# Refining an antibody Fv against Mu-like prophage protein gp16

The target is Mu-like prophage protein gp16 from Comamonadaceae.

Target sequence: MSKLARDNRNADLARIHMAKAQLGMDDATYRTVLMTQCGVSSARDLDHAGRQRMLRYLQTQGAAPAKKRPFGQPEKIEWLWKKLGEAQRIRDASPQALLAFIARVTGTGYSHARFLPVADATKVIEALKAMLNRPKADARP

Starting heavy and light variable domains: VH: EVQLVESGGGLVQPGGSLRLSCAASGFTFRYYDMSWVRQAPGKGLEWVANINSIFNEKYYLDSLKGRFTISRDNAKNSLYLQMNSLRAEDTAVYYCARDVEGVPGGFDPWGQGTLVTVSS VL: DIQMTQSPSSLSASVGDRVTITCRASQGILSALAWYQQKPGKAPKLLLYAASKLESGVPSRFSGSGSGTDFTLTISSLQPEDFATYYCQQDLGRLFTFGQGTKVEIK

Computed backbone of the complex, before any changes:
């Protein structure tokens, strides 16, 4: 059995669970929705078409679309920034400090890492990696 | 202790040149961005130049481009400022300063400064 | 260039007074602002960074606030050692512009 076939079903079910949680939907309502929209009593009985129908329904009720995209440059930037803060390599791990760091590296003010062009995001990632890979020779004063 | 010590200041005629040095100790110099900041007598602080630690990129106050060059030698833990075509308005105390931990967070520490006097 | 305008340029105060110094940026700088203290004949000393974060060893009577364009340094109860000139500095991006300074004098 291929890993991709298993991953698709499990990923869809995780997205449905996350959407249920985002809406604050109790179990009784959730089961009612499964039965009325998809004809099943459990999400585990959904086929591919049923899982897609359920996701669309939950989005119409106000759930944000589940992010099912690969780990991209903005997510890597935010992850590296978090790691630098955890390692105490930066004195301010806030999102505002990240934006200031990005402006310093790129020369351009961005309101979020997702707006970085690929080349700028690459440069920021390389800077963050360089900082994280330093030996911890300089203890903070 | 973390320490920065500037040297190379002195009296120079207009049109002349001077090279300032800043010796760093007590920290891993190559990890930090470094700046030069100047202060004319009785005046406020004016940023002069910065050199990035990771990319070795150099940035200058626009009015000084082409006349001043910042450089560093990580093997000698030293920062330099080459000043050419000096003018009377370049008369100032010149400080070197470390960017704290390579991220925006102010400059700390500063050296005690070296005086450059440009006069006939 | 981002201009940094401090206000007032000077003030007279007594020990124990609350002192407030303002700094305005000509465009938004997030919270990328530092405050420095300078005494005559000495190098500047970092007091606060990131607008409000206190540098190690700086007394808690110093505080900072603001974001975007308007920033404030406050000394809650002025001490004799606080008579000095104070500078703000923006450090967003690659420009490190200083304000013109505020001299705090004894009354």
């Amino acid at each position: 059995m291929s890993k991709l076939a298993r991953d698709n079903r499990n990923a869809d079910l995780a997205r449905i669970h996350m959407a249920k949680a985002q809406l604050g939907m109790d179990d009784a309502t959730y089961r009612t929705v499964l039965m009325t929209q998809c004809g099943v009593s459990s999400a585990r009985d959904l086929d591919h078409a049923g899982r897609q129908r359920m996701l669309r329904y939950l989005q119409t009720q106000g759930a944000a679309p589940a992010k099912k995209r690969p780990f991209g440059q903005p997510e890597k930037i935010e992850w590296l920034w978090k790691k630098l803060g955890e390692a105490q390599r930066i004195r301010d791990a806030s999102p505002q400090a990240l934006l200031a760091f990005i402006a310093r590296v790129t020369g351009t003010g961005y309101s979020h890492a997702r707006f970085l062009p690929v080349a700028d995001a690459t440069k920021v990632i390389e800077a963050l990696k360089a900082m994280l890979n330093r030996p911890k020779a300089d203890a903070r004063p | 202790e973390v320490q920065l010590v500037e040297s190379g200041g002195g009296l120079v005629q207009p049109g002349g040149s001077l090279r300032l040095s800043c010796a760093a100790s007590g920290f891993t110099f190559r990890y930090y961005d470094m700046s030069w900041v100047r202060q004319a007598p009785g005046k406020g602080l004016e940023w002069v130049a910065n050199i990035n630690s990771i990319f070795n990129e150099k940035y200058y106050l626009d009015s000084l481009k082409g006349r001043f060059t910042i450089s560093r030698d990580n093997a000698k833990n030293s920062l330099y400022l080459q000043m050419n075509s000096l003018r009377a308005e370049d008369t100032a105390v010149y400080y070197c300063a470390r960017d704290v931990e390579g991220v925006p967070g102010g400059f700390d520490p500063w050296g005690q400064g070296t005086l450059v006097t440009v006069s006939s | 260039d981002i201009q940094m305008t401090q206000s007032p340029s000077s003030l007279s105060a007594s020990v124990g007074d609350r002192v407030t110094i303002t700094c305005r940026a000509s465009q938004g700088i997030l919270s990328a602002l530092a405050w420095y203290q300078q005494k005559p004949g000495k190098a500047p000393k970092l007091l606060l960074y990131a607008a409000s974060k206190l540098e190690s060893g700086v007394p808690s009577r110093f505080s900072g606030s603001g974001s975007g364009t308007d920033f404030t340094l406050t000394i809650s109860s002025l001490q004799p050692e606080d008579f000095a000139t104070y500078y703000c500095q923006q450090d967003l991006g690659r420009l490190f512009t200083f304000g013109q300074g505020t001299k705090v004098e004894i009354k």

Numbering runs sequentially along each chain shown, not by an antibody scheme. All structures and outcomes here are computed, and real binding may differ.

The starting design sits across the target's C-terminal helices and neighboring loops. Heavy CDR-H1 meets target Arg134 and Asp138, while CDR-H2 covers Lys123, Ala127 and Ala130. CDR-H3 reaches target Trp81, Arg91 and Arg104, and the light chain spans target Arg91 to Gly107.

## Heavy Asp99Ser and light Arg94Tyr

With heavy Asp99Ser and light Arg94Tyr, the Fv is likely a far poorer binder than the start, our first running best. Heavy Asp99 forms a salt bridge with target Arg104, and light Arg94 hydrogen-bonds to the backbone of target Arg104, Val105 and Thr106. With both replaced, the model cannot place the antibody reliably. Either polar anchor could be the one that matters.

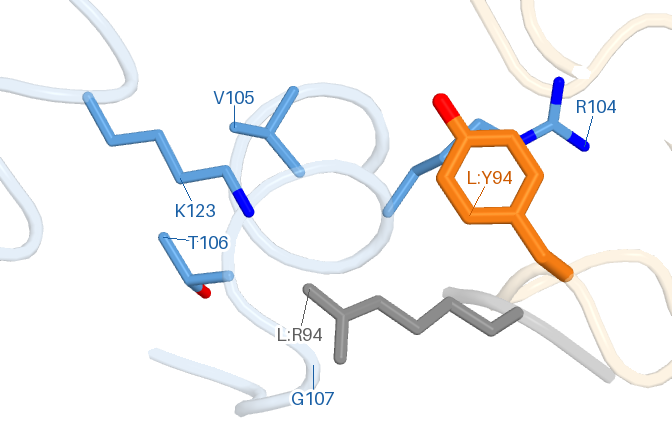
Light Arg94Tyr beside target Arg104, Val105 and Thr106, with the old side chain gray, the new one orange and target residues blue. Dashes in these pictures mark polar contacts in a single prediction; some don't hold up in repeat predictions, and the text doesn't count them.

## Heavy Tyr31Phe and light Ala32Tyr

The heavy Tyr31Phe, light Ala32Tyr variant is predicted to bind more weakly than the running best. Heavy Phe31 keeps the tyrosine's contact with target Arg134 and Pro135 but loses the backbone hydrogen bond to Arg134. Light Tyr32 leans on target Ala100 and bonds to the Gln96 backbone. Meanwhile light Leu30 leaves target Leu99 and Ala100, and heavy Gly105 loses its bond to target Arg91, so the larger ring may displace its neighbors.

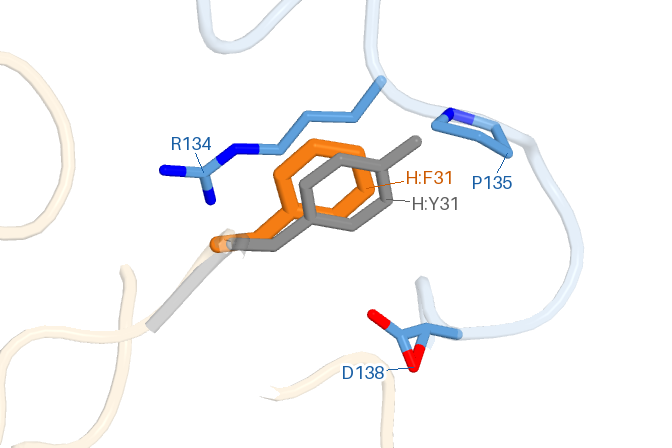
Heavy Tyr31Phe near target Arg134, Pro135 and Asp138.

## Heavy Val100Pro

Against the running best, heavy Val100Pro likely wins on binding. Valine and proline both only graze target Arg91, so contacts do not explain the gain. Proline restricts the backbone and may hold CDR-H3 in a suitable shape. The swap is carried forward.

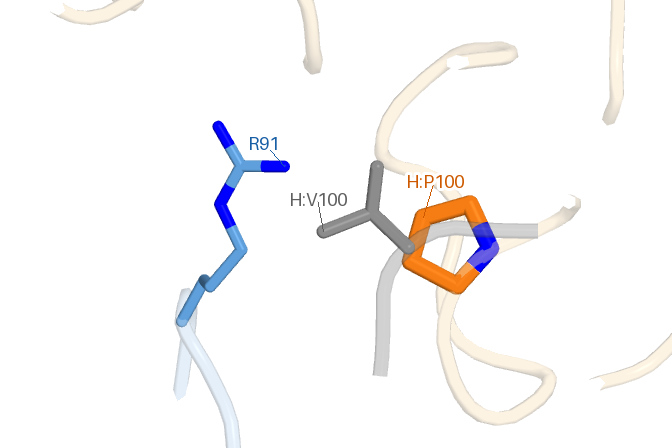
Heavy Val100Pro near target Arg91.

## Heavy Thr28Tyr and light Phe96Leu

Per the model, binding after heavy Thr28Tyr and light Phe96Leu drops far below the running best. Heavy Thr28 hydrogen-bonds to target Asp138, whereas tyrosine merely brushes the target's tail. Light Phe96 lies against target Arg104, which leucine scarcely reaches. Aromatic faces suit arginine, so losing the ring may hurt, though the swaps share the blame.

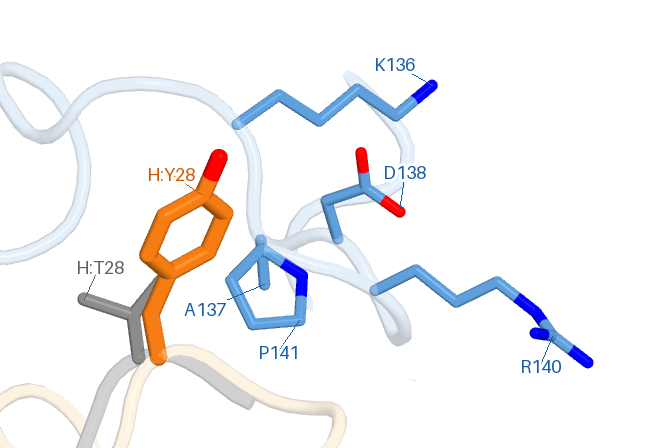
Heavy Thr28Tyr near target Lys136, Ala137, Asp138 and Pro141.

## Heavy Tyr31Phe

On its own, heavy Tyr31Phe produces weaker predicted binding than the running best. Both rings rest on target Arg134, Pro135 and Asp138, and the backbone hydrogen bond to Arg134 survives. The contacts offer no explanation, though the hydroxyl may suit these charged surroundings.

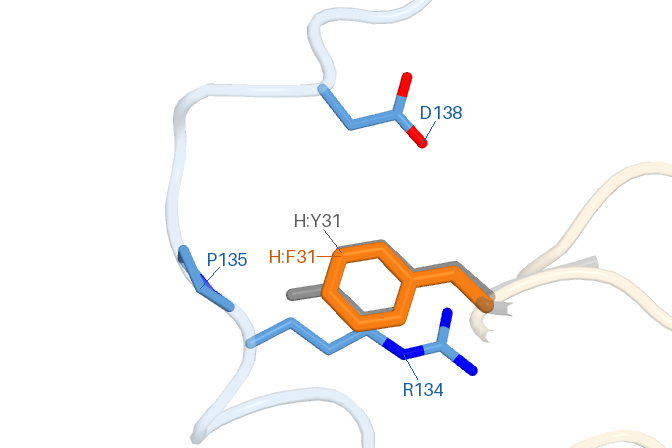
Heavy Tyr31Phe beside target Arg134, Pro135 and Asp138.

## Heavy Tyr31Phe and heavy Asp99Ile

Heavy Tyr31Phe with heavy Asp99Ile is a probable impairment. Phe31 loses touch with target Asp138, and uncharged Ile99 cannot keep the salt bridge to target Arg104. Heavy Val103 leaves target Trp81, while heavy Glu101 gains a salt bridge to target Arg134. Since Tyr31Phe already loses alone, the cost of Asp99Ile is unclear.

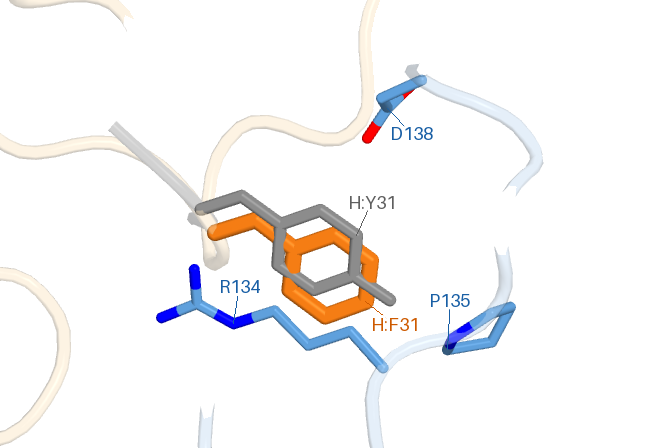
Heavy Tyr31Phe with target Arg134, Pro135 and Asp138.

## Heavy Phe55Ile

Heavy Phe55Ile likely makes a far poorer binder than the running best. The CDR-H2 phenylalanine lies across target Lys123, Glu126 and Ala127, and with isoleucine the model finds no dependable arrangement. A broad, flat ring probably covers this helix face in a way a branched side chain cannot.

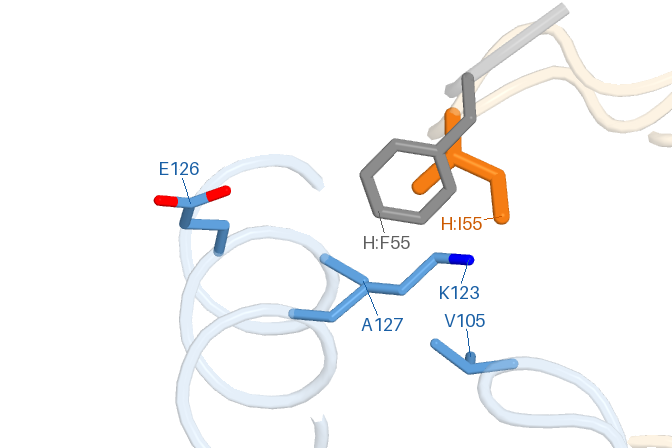
Heavy Phe55Ile near target Lys123, Glu126 and Ala127.

## Light Ser31Asn and light Leu92Phe

The light Ser31Asn, Leu92Phe variant is expected to bind more strongly than the running best. Ser31 hydrogen-bonds to target Gln96; the longer Asn31 rests against that residue, makes a backbone hydrogen bond with it and also bonds to target Asp92. Light Phe92 extends leucine's coverage of target Ala100 and Ala103 to Gly109, small residues that leave room for a ring. Light Leu30 slips off target Ala100. Either swap could supply the gain, and both are carried forward.

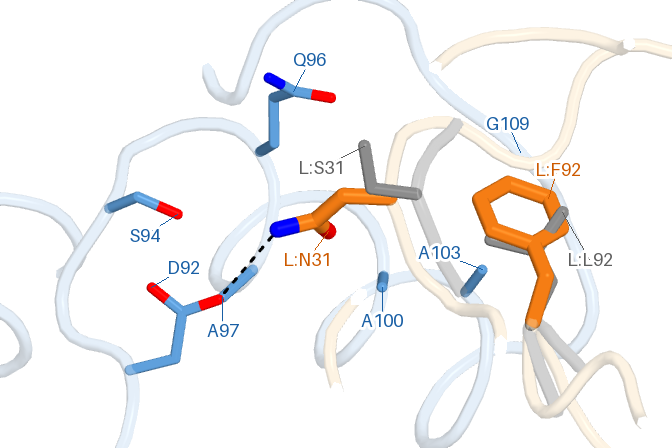
Light Ser31Asn and Leu92Phe among target Asp92, Gln96, Ala100, Ala103 and Gly109.

## Heavy Val103Ala

Against the running best, heavy Val103Ala likely ties on binding. Valine nestles against target Trp81, Ile90 and Phe101, while alanine only skims Trp81 and Ala97. Heavy Glu101 gains a salt bridge to target Arg134, which may offset the lost hydrophobic contact. Valine stays.

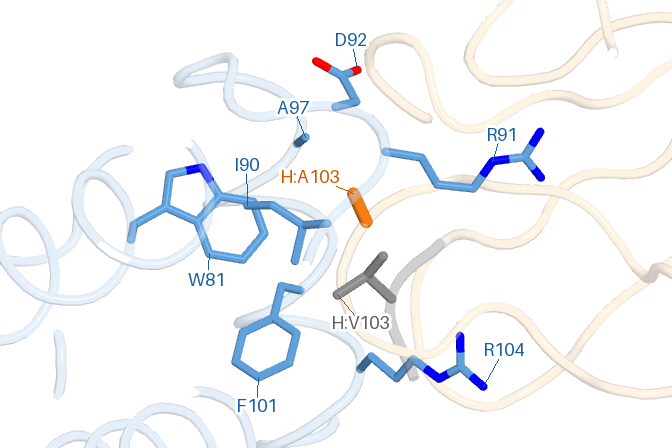
Heavy Val103Ala near target Trp81, Ile90, Ala97 and Phe101.

## Heavy Asn56Gly and heavy Val103Ala

Per the model, binding after heavy Asn56Gly and Val103Ala moves neither up nor down. Neither residue at heavy position 56 has a lasting target contact. The alanine now touches target Phe101, and heavy Glu101 again pairs with target Arg134. Both swaps appear tolerated, but neither is adopted.

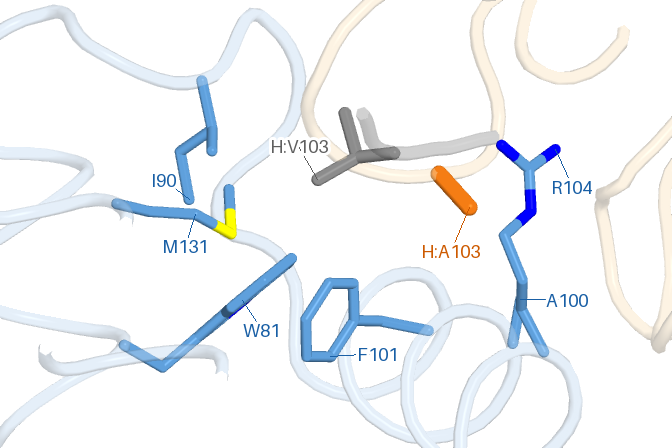
Heavy Val103Ala near target Trp81, Ile90 and Phe101.

## Light Phe92Leu and light Gly93Ser

Light Phe92Leu with Gly93Ser produces much weaker predicted binding than the running best. Leucine gives up target Gly109, and serine loses glycine's faint contact with the target helix around Arg104. Heavy Asp33 loses a salt bridge to target Arg104, and light Asn31 its backbone bond to target Gln96. New heavy-chain contacts with target Asp138 and Arg140 evidently do not compensate. CDR-L3 may need the ring, glycine's flexibility, or both.

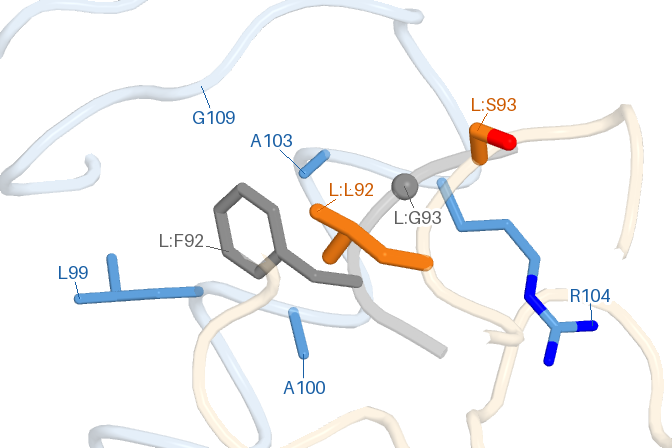
Light Phe92Leu and Gly93Ser beside target Ala100, Ala103, Arg104 and Gly109.

## Heavy Ile54Val and light Lys53Arg

Heavy Ile54Val with light Lys53Arg is a probable step down from the running best. The shorter valine keeps target Ala130 but loses Ala127. Light Arg53 adds a salt bridge to target Asp92, which lysine only leans on, and CDR-H1 contacts shift along the target's tail. Lost helix coverage may outweigh the new charge pair, but neither swap is tested alone.

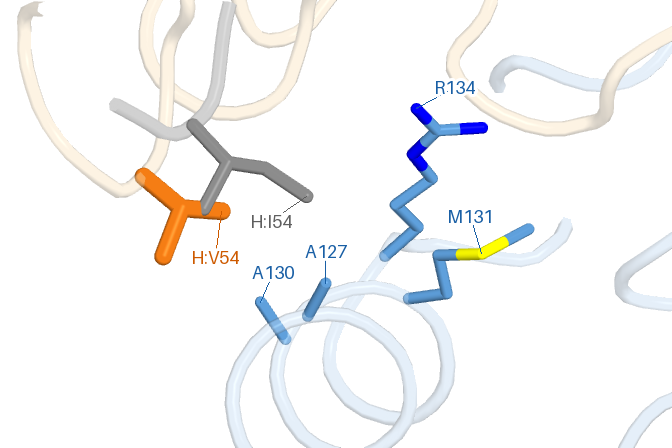
Heavy Ile54Val near target Ala127, Ala130 and Met131.

## Heavy Pro104Ser and heavy Gly105Leu

Heavy Pro104Ser and Gly105Leu together likely make a poorer binder than the running best. Serine retains little of proline's contact with target Ala100. Leucine lies against target Arg91 but loses glycine's backbone hydrogen bond to it. That loss, or a changed loop shape, may outweigh the salt bridge that heavy Glu101 gains to target Arg134.

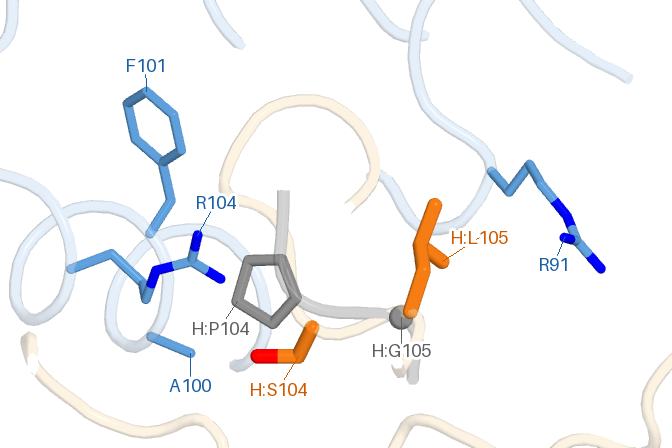
Heavy Pro104Ser and Gly105Leu near target Arg91 and Ala100.

## Heavy Pro104Arg

The heavy Pro104Arg variant is predicted to bind on par with the running best. Arginine keeps the contact with target Ala100, and light Leu30 regains its own. Proline thus seems replaceable, which casts some suspicion on Gly105Leu in the previous variant, although serine and arginine need not behave alike. Proline stays.

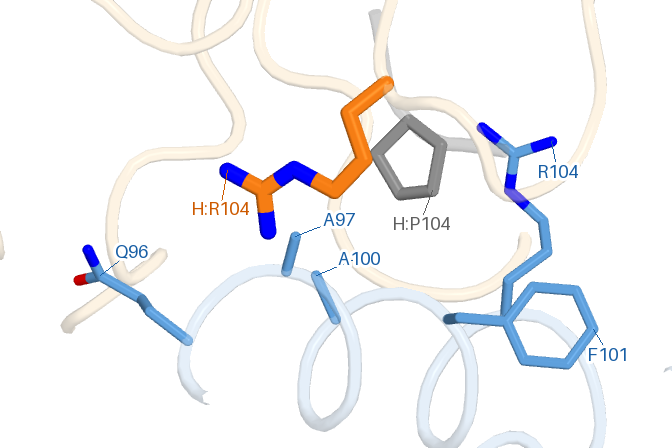
Heavy Pro104Arg near target Ala97, Ala100 and Phe101.

## Heavy Glu101Pro and heavy Val103Ala

Against the running best, heavy Glu101Pro with Val103Ala likely wins on binding. Glu101 only loosely approaches target Arg89, Arg91, Arg134 and their neighbors, whereas proline settles against target Pro141. The alanine keeps valine's contact with target Phe101. Heavy Ile54 now reaches target Met131, heavy Pro100 meets target Arg91, and light Leu30 returns to target Ala100. Val103Ala tied alone, so the new proline probably drives the gain, perhaps by stiffening CDR-H3, though it may need the alanine. Both are carried forward.

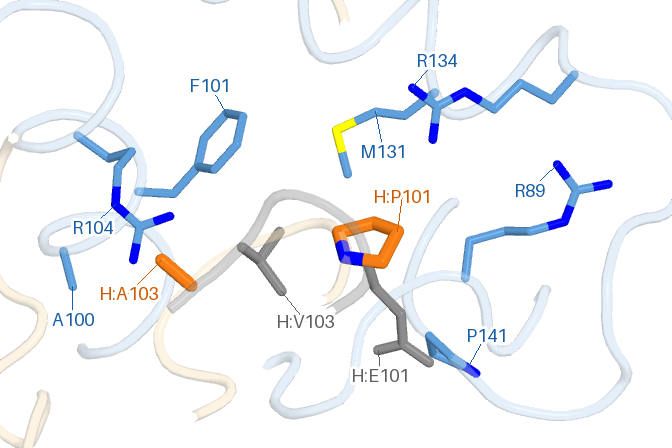
Heavy Glu101Pro and Val103Ala among target Phe101, Met131, Arg134 and Pro141.

## Heavy Ala103Thr and light Gly93Ser

Per the model, binding after heavy Ala103Thr and light Gly93Ser moves downward. Threonine trades target Phe101 for Trp81, Ile90, Asp92 and Ala97, and heavy Pro100 leaves target Arg91. Serine loses glycine's backbone hydrogen bond to target Arg104, and light Asp91 loses its salt bridge and backbone bond to the same arginine. Both variants containing Gly93Ser weaken contacts there, making it a suspect, though it is never isolated.

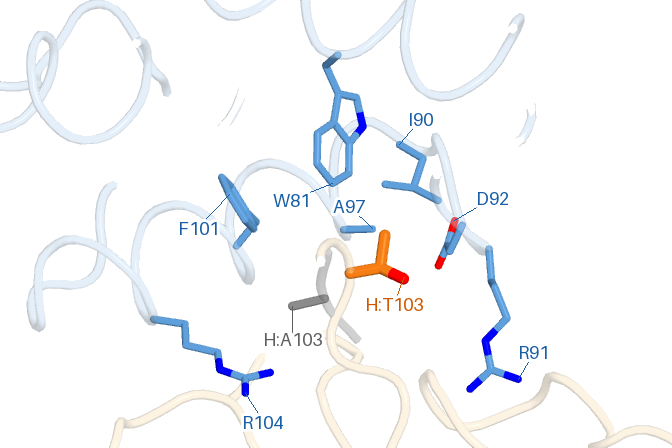
Heavy Ala103Thr near target Trp81, Ile90, Asp92, Ala97 and Phe101.

## Light Leu30Ile and light Arg94Lys

Light Leu30Ile with Arg94Lys produces weaker predicted binding than the running best. Isoleucine keeps target Gln96 and Leu99 but loses Ala100, and neighboring light Asn31 loses its hydrogen bonds. Lysine bonds to the target Val105 backbone but no longer to Thr106, plausibly because it lacks arginine's forked set of donors. Heavy Pro100 also leaves target Arg91. Either conservative swap could be responsible.

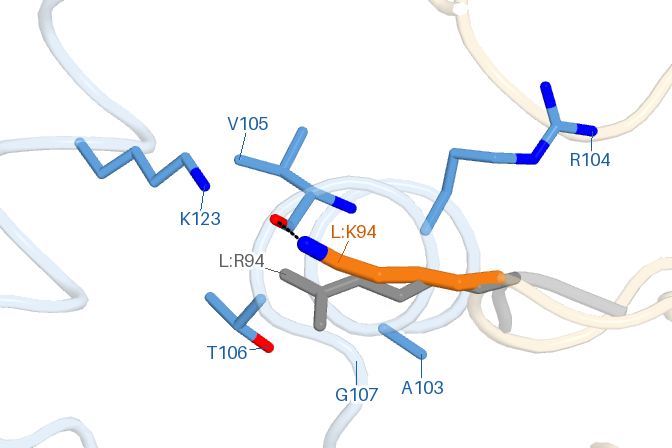
Light Arg94Lys beside target Val105, Thr106, Gly107 and Lys123.

## The resulting design

The best design carries heavy Val100Pro, Glu101Pro and Val103Ala with light Ser31Asn and Leu92Phe. It is predicted to bind far better than the start, and its interface is modelled with confidence.

Its sequence: VH: EVQLVESGGGLVQPGGSLRLSCAASGFTFRYYDMSWVRQAPGKGLEWVANINSIFNEKYYLDSLKGRFTISRDNAKNSLYLQMNSLRAEDTAVYYCARDPPGAPGGFDPWGQGTLVTVSS VL: DIQMTQSPSSLSASVGDRVTITCRASQGILNALAWYQQKPGKAPKLLLYAASKLESGVPSRFSGSGSGTDFTLTISSLQPEDFATYYCQQDFGRLFTFGQGTKVEIK

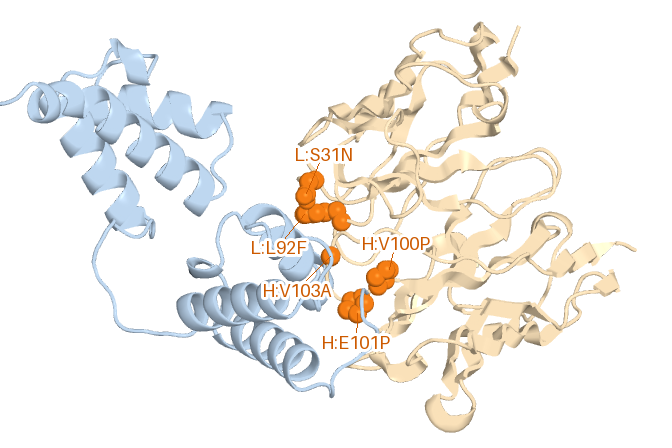
The whole final complex, with the target pale blue, the binder pale orange and side chains that differ from the start as orange spheres.

## What this target wants

The predictions favor surrounding target Arg104 with the acids heavy Asp99 and light Asp91, the ring of light Phe96 and the backbone of light Gly93. Light Arg94 suits the adjacent target backbone despite the like charge of target Lys123 nearby. Target Arg91 is held by heavy Gly105 and light Tyr49 and Glu55. Much of this rests on contacts and paired swaps.

The clearest single-swap preferences are phenylalanine at heavy 55, tyrosine at heavy 31 and proline at heavy 100. The model also favors proline at heavy 101 alongside alanine at heavy 103, and light Asn31 together with light Phe92, offering an amide to target Asp92 and Gln96 and a ring to the flat patch around Ala100. Heavy Ile54 and light Leu30 supply further hydrophobic cover.

Heavy 56, 103 and 104 tolerate some change. Avoid shrinking the interface rings, adding side chains at light Gly93 or heavy Gly105, and stripping the polar partners from around target Arg104. An extra salt bridge or a conservative-looking swap is no guarantee of better predicted binding.